The target is a predicted Streptomyces lipoprotein with a conserved Yx(FWY)xxD motif, possibly just one domain of it. The site in question combines loops, strands and a little helix, and the binder is a 115-residue nanobody.

Target sequence: MNNNKLRAFAVAAAGAAVLFTTTACEDTGTDLGGGGADSGAEEDGGAAEYTGGVAVHEHPEYGQILVDGEGRTLYRFTDDSDSPVTSACTEDCLDLWPAAEAADPAKVTGVDTGLLDAYQRPDTGTYQLVIDNWPLYTYQGDTSPGDAVGQGVGDKWYVVAPDGSLIRG

Starting nanobody: QVQLVESGGGLVQAGGSLRLSCAASGFLSRILLMAWYRQAPGKEREWVAAIITAGDKTKYADSVKGRFTISRDNAKNTVYLQMNSLKPEDTAVYYCYVDSSGYYWGQGTQVTVSA

The two are predicted to dock like this:
């Protein structure tokens, strides 16, 4: 749990720049790769980029739903895409619906791990949790573990069953 | 079909070295991350080191920094863990992990470090 959180932010520039992983960077102050992905001294999230978790919670209204490693309800956003995996929630949207961190595989229970993946966000450079190719988020309006007050917001945000499917009820 | 084949575990005296290997095959999707985890008896499985294939970025748990080095061979989809200055508390089953459109674990290889 090193401390300083320094992450490369989006590197995209307009135009036909040939930017690929060799220019993406960032990493905290241990053995950083020499591949041009540099990070300043940062501390926390500098462990494996996959620091989150996934578990199943039995919700009294929605049944089995996914929560993260801290018990926060996970949501899908219907404007996202699974082919290719993309997140349509950026900037101010992320302030209300933070991208869930890609799960540490040691902190996963109750889901088929063959469905889990990560999405490196082009806007932040961080790795977002994915299930069945759908990006997942938490909701800032949920204040206690197991809260699911984001369900149905905007007719676009829905809690998620262990197989990655939406629960619309 | 996805296969992870680990090798290199064994018994070693404190202060010694071992090199673990994990060959990944059968992946059709690009491998995003390769890592080593370990689990000592009665403990949860814990992260040891990881390499993100984009840019070959490496990360280490604080308990192994400066002693362990993760590396990979891109052409062979093989990840290595060079473990130097081993301590008895490094005794564990070491597991290879890969993310490639799914989370996949190897079966583990035992490392035992005697005092």
């Amino acid at each position: 749990m090193n401390n300083n959180k320094l992450r490369a932010f989006a590197v995209a520039a307009a135009g036909a720049a040939v930017l690929f992983t060799t220019t993406a960077c960032e990493d905290t102050g241990t053995d950083l790769g020499g591949g041009g992905a540099d990070s300043g001294a940062e501390e926390d999230g500098g462990a494996a980029e996959y620091t989150g978790g996934v578990a199943v919670h039995e919700h009294p209204e929605y049944g089995q739903i996914l929560v993260d490693g801290e018990g926060r309800t996970l949501y899908r956003f219907t404007d996202d895409s699974d082919s290719p995996v993309t997140s349509a929630c950026t900037e101010d949207c992320l302030d209300l619906w933070p991208a869930a961190e890609a799960a540490d595989p040691a902190k996963v229970t109750g889901v088929d791990t063959g469905l889990l993946d990560a999405y490196q966000r082009p806007d932040t450079g961080t790795y977002q949790l994915v299930i069945d190719n759908w990006p997942l988020y938490t909701y800032q309006g949920d204040t206690s573990p197991g809260d699911a007050v984001g369900q149905g917001v905007g007719d676009k945000w829905y809690v998620v069953a262990p197989d990655g499917s939406l629960i619309r009820g | 079909q996805v296969q992870l084949v680990e090798s290199g575990g064994g018994l070693v005296q404190a202060g010694g070295s071992l090199r673990l290997s994990c060959a990944a095959s059968g992946f059709l999707s690009r491998i995003l991350l390769m890592a080593w985890y370990r689990q000592a008896p009665g403990k949860e499985r814990e992260w040891v080191a990881a390499i993100i294939t984009a840019g070959d970025k490496t990360k280490y748990a604080d308990s192994v920094k400066g002693r362990f080095t993760i590396s990979r061979d891109n052409a062979k989809n093989t990840v290595y863990l060079q473990m130097n200055s081993l301590k008895p508390e490094d005794t564990a089953v070491y597991y290879c992990y890969v993310d490639s459109s799914g989370y996949y674990w190897g079966q583990g290889t035992q490392v035992t470090v005697s005092a």

Numbering runs sequentially along each chain, not by an antibody scheme. All structures and mutation effects here come from a prediction model, not from measurement.

Initially, the nanobody's CDR3 lies against target Y50, P105 and the stretch from T113 to D117. CDR1 and CDR2 reach target E49, Y50, A118 and Y127, while framework residues cover A47 and D104 to A106.

The first mutant is D99N, in CDR3. Binder D99 hydrogen-bonds to target Y50 and sits against both Y50 and the like-charged D117. The expected effect on affinity is strongly detrimental. No reliable complex emerges. Removing a charge next to D117 looks attractive, but the carboxylate may be a better acceptor for the Y50 hydroxyl than an amide is.

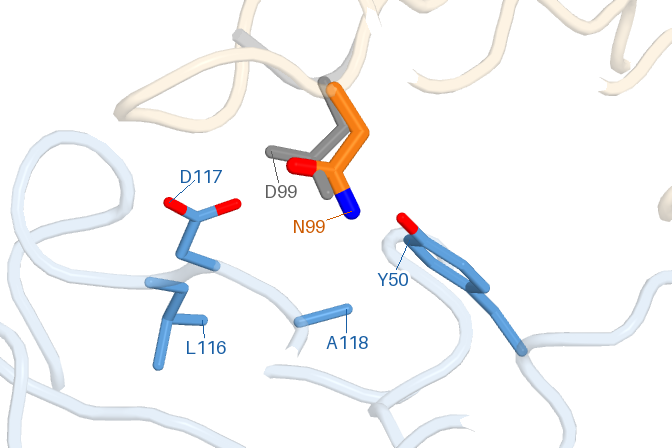
D99N overlaid on the earlier pose near target Y50, D117 and A118, with the old side chain gray, the new one orange and target residues blue. Here and below, any dashes link polar atoms that lie close in one sampled model; the text follows the consensus of the predictions, so the two can differ.

K57W changes a CDR2 lysine that has no consistent contact with the target. Modelled binding moves sharply downward relative to the running best. The model cannot place this mutant with confidence, and no lost contact explains why.

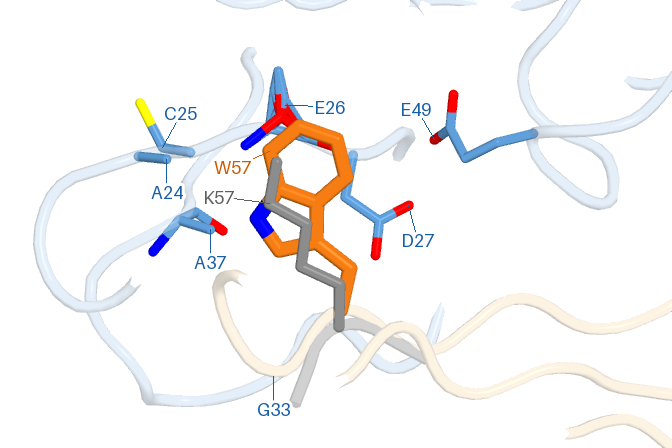
K57W overlaid on the earlier pose, with target residues including E26, D27 and E49.

R30T shortens and neutralizes a CDR1 residue that also lacks a steady partner. In the computational screen, it is predicted to weaken binding greatly. T30 finds no partner either, and the nanobody shifts on the target. The arginine might support the loop or complement this acidic target from a distance, but that is a guess.

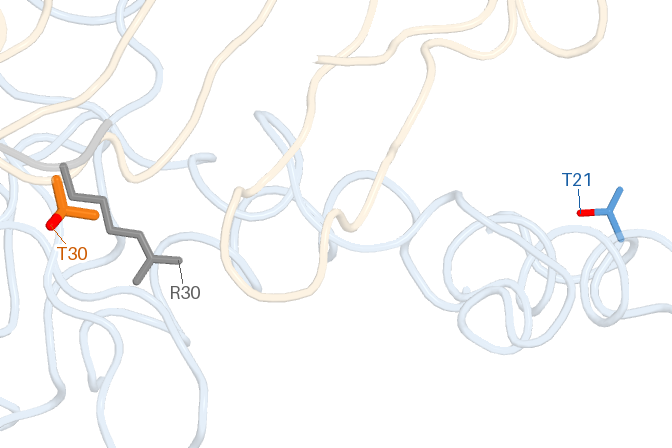
R30T with target T21.

G102S adds a side chain in CDR3, where the glycine makes a backbone-to-backbone hydrogen bond with target L116. The predicted verdict is a badly impaired binder. Its docking is uncertain. Glycine permits close approach and unusual backbone angles, and this pairing may need either.

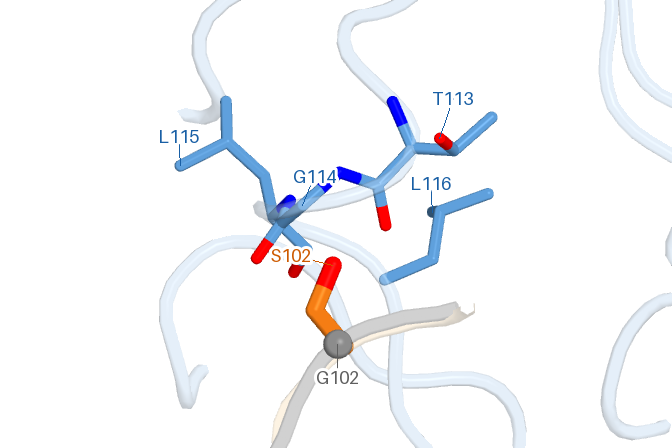
G102S overlaid on the earlier pose beside target T113 to L116.

L32F enlarges a CDR1 leucine that rests on target A118 and Y127. Applied to the running best, it heavily disfavors modelled binding. No convincing arrangement results, perhaps because the rigid ring does not fit the space that leucine occupies.

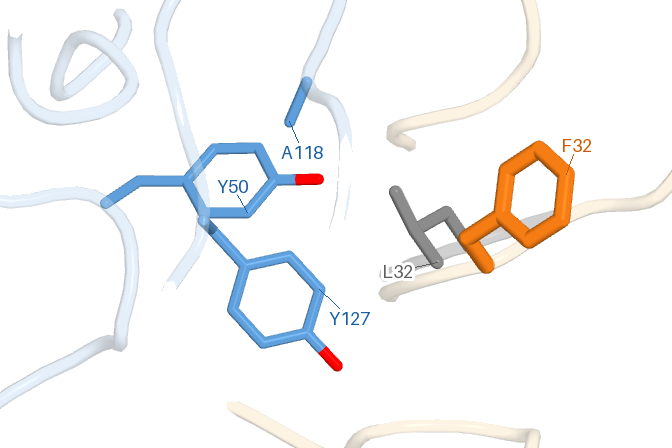
L32F overlaid on the earlier pose near target Y50, A118 and Y127.

I52L swaps isomers in CDR2, where the isoleucine touches target E49 and Y127. Per the model, it probably enhances recognition of the target. L52 keeps both contacts and adds A48 as the pose adjusts. Moving the branch one carbon farther from the backbone plausibly gives a better fit against this loop. This mutant becomes the running best.

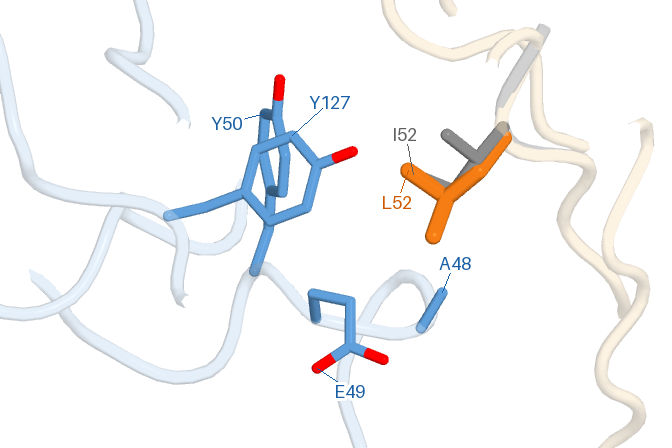
I52L among target A48, E49, Y50 and Y127.

K57Y, made with L52 in place, again replaces the CDR2 lysine that has no stable target contact. Its computed effect on affinity is very harmful. As with tryptophan, the binding mode is unresolved. Both aromatics remove a flexible positive charge, which could matter near an acidic target, though the contacts do not establish that.

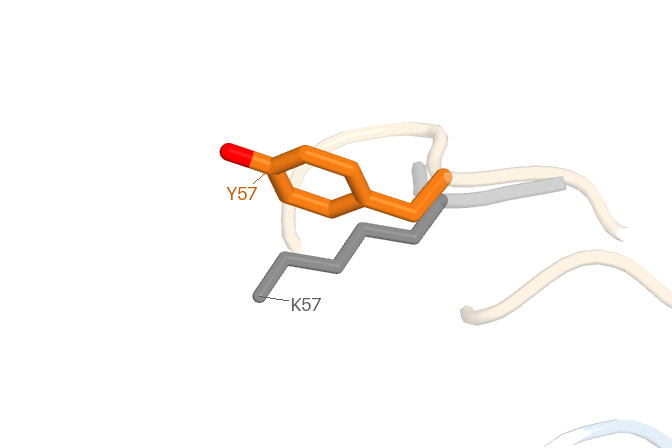
K57Y overlaid on the earlier pose, with no target residue close enough to draw.

D99S puts a small hydroxyl in place of the aspartate that bonds to target Y50 and neighbors D117. Predicted binding falls far below that of the running best. There is no dependable structure to inspect. Two neutral polar replacements now fare alike, suggesting that the carboxylate's interactions outweigh any repulsion from D117.

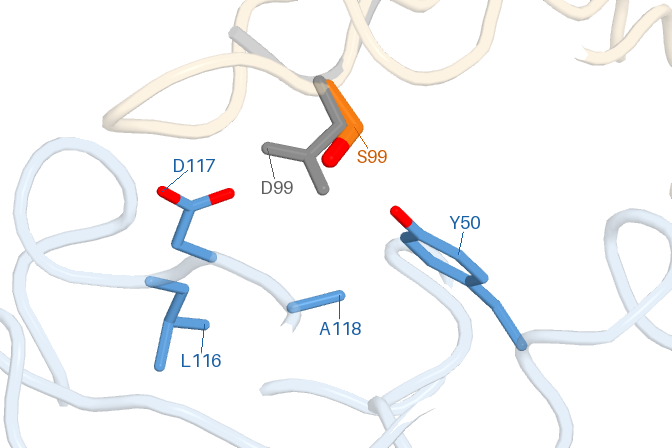
D99S overlaid on the earlier pose near target Y50, D117 and A118.

L52Y replaces the CDR2 leucine lying against target A48, E49 and Y127. The screen predicts much weaker binding. The model settles on no clear complex. Since isoleucine and leucine are both accommodated, I suspect this spot suits a medium aliphatic group and tyrosine is too long or too flat.

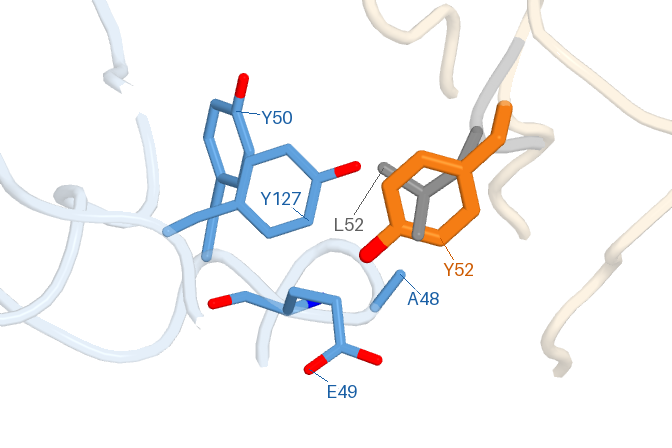
L52Y overlaid on the earlier pose among target A48, E49, Y50 and Y127.

Y97N changes the tyrosine at the base of CDR3, which leans on target P105. The model's verdict is a far poorer binder. Its position on the target is uncertain. Aromatic faces stack well against proline, and a short amide probably cannot replace that surface.

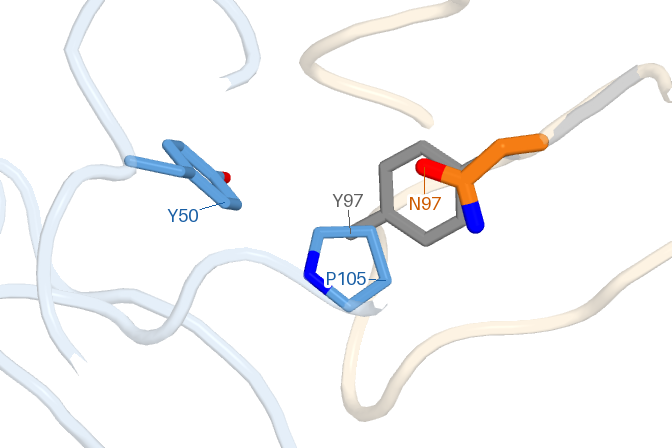
Y97N overlaid on the earlier pose near target Y50 and P105.

Y103F removes a hydroxyl from CDR3. Binder Y103 nestles among target Y50, A103, P105, T113, L116 and D117. Its side chain hydrogen-bonds to the backbone of A103, and its own backbone bonds to T113. The mutation strongly disfavors binding in the prediction. F103 touches the same residues and pairs its backbone with both T113 and L116, but loses the A103 bond and one of the bonds to T113. The hydroxyl therefore looks like an anchor that packing alone cannot replace.

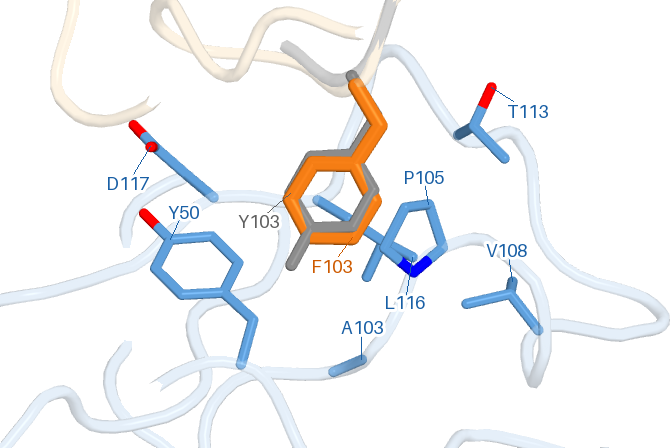
Y103F, with the old binder overlaid on the new pose, among target Y50, A103, P105, T113, L116 and D117.

G102P alters the CDR3 glycine whose backbone pairs with target L116. According to the model, it probably impairs recognition severely. No trustworthy pose is found. Proline lacks a backbone NH and restricts the chain, and the serine result suggests that even a small side chain is awkward here.

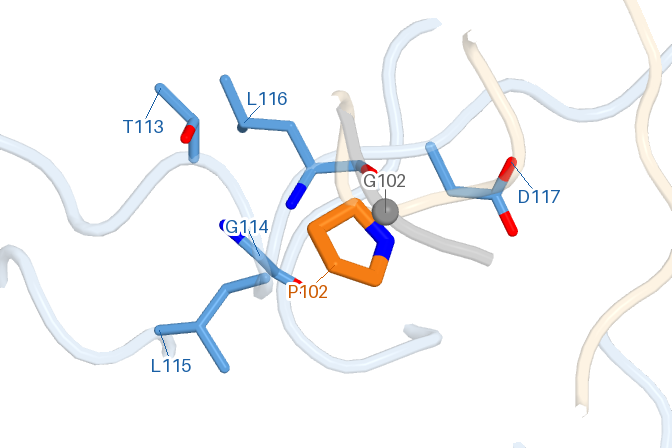
G102P overlaid on the earlier pose beside target T113 to D117.

Y97K puts a lysine where the CDR3 tyrosine meets target P105. The expected effect on affinity is a large loss. The complex is again poorly defined. Target D104 is nearby, but a flexible charged chain seems no better a substitute for the ring than asparagine.

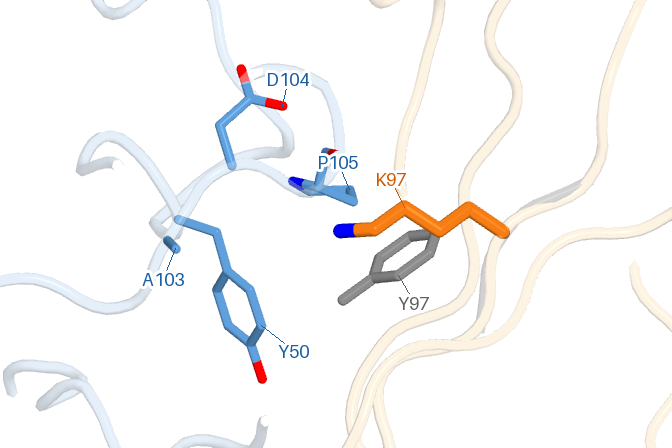
Y97K overlaid on the earlier pose near target Y50, D104 and P105.

Y103E replaces the CDR3 tyrosine that sits between target Y50, P105 and L116 and bonds to the A103 backbone. Modelled binding drops steeply from the running best. The prediction offers no firm placement. Glutamate gives up the ring, normally cannot donate a hydrogen bond as the hydroxyl does, and would bring negative charge near target D117.

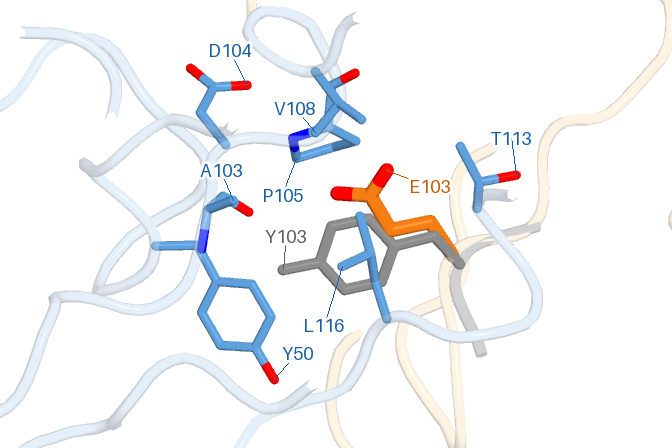
Y103E overlaid on the earlier pose, with target residues including Y50, A103, P105 and L116.

Y97F takes the hydroxyl off the CDR3 tyrosine resting on target P105. The screen predicts much stronger binding. F97 still contacts P105 and gains no partner, so its contacts alone do not explain the size of the effect. The tyrosine hydroxyl makes no hydrogen bond to the target, and removing it may avoid burying an unsatisfied polar group while preserving the ring. This mutation joins I52L in the running best.

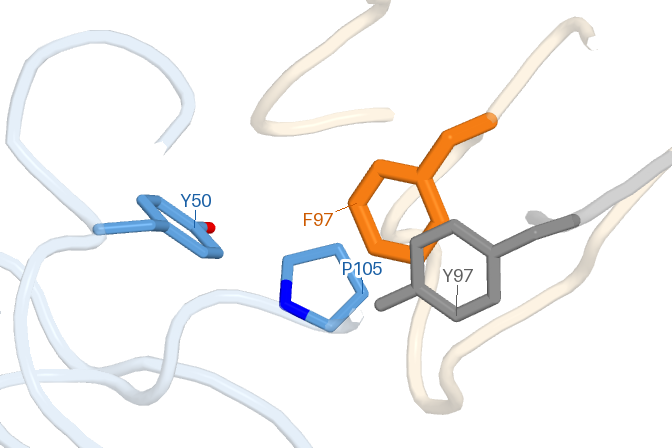
Y97F beside target Y50 and P105.

Y103W enlarges the CDR3 tyrosine, which still bonds to the backbone of target A103 and now pairs its own backbone with T113 and L116. The computed verdict is a much worse binder. W103 reaches target V108 but loses Y50, D117 and all those hydrogen bonds. The pose moves, separating binder Y37 from target A47 and breaking the bond between binder G102 and target L116. The larger ring apparently pushes CDR3 out of alignment.

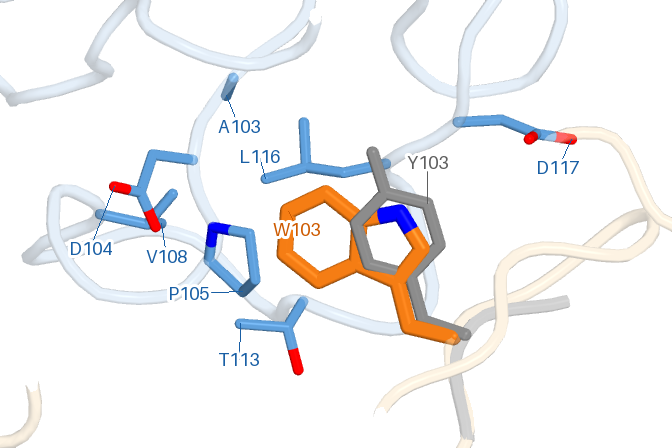
Y103W, with the old binder overlaid on the new pose, among target A103, P105, V108, T113, L116 and D117.

The best design overall carries I52L and Y97F. It has a confidently modelled interface and is predicted to bind far better than the starting nanobody.

Final sequence: QVQLVESGGGLVQAGGSLRLSCAASGFLSRILLMAWYRQAPGKEREWVAAILTAGDKTKYADSVKGRFTISRDNAKNTVYLQMNSLKPEDTAVYYCFVDSSGYYWGQGTQVTVSA

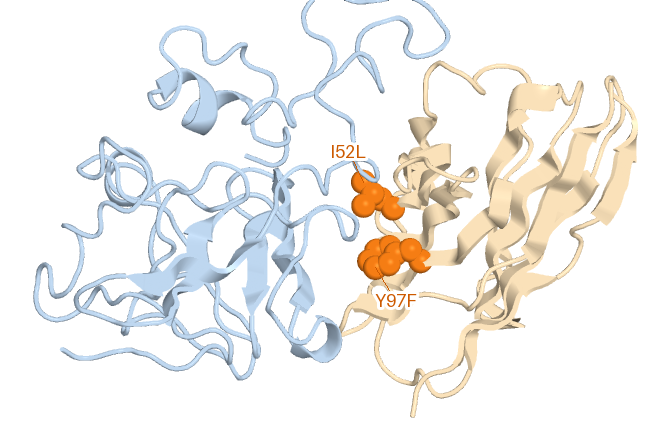
The final complex, with the target pale blue, the binder pale orange and the changed side chains as orange spheres.

For this target, the predictions favor a CDR3 whose backbone pairs with target T113 and L116. That means glycine at binder 102 and tyrosine at 103, with its hydroxyl bonded to the backbone of target A103. They also favor aspartate at binder 99, which in the final model bonds to target Y50 and the A118 backbone despite the nearby D117.

Around that core, the preferred side chains are phenylalanine at binder 97 against target P105, leucine at 52 against A48, E49 and Y127, and leucine at 32 against A118. Binder L33, Y37, W47 and W105 add further contacts, though none is varied here.

The predictions argue against larger rings at binder 32, 52 or 103, losing the ring at 97, neutralizing D99 and replacing G102. They also favor keeping R30 and K57, even though neither has a steady contact with the target.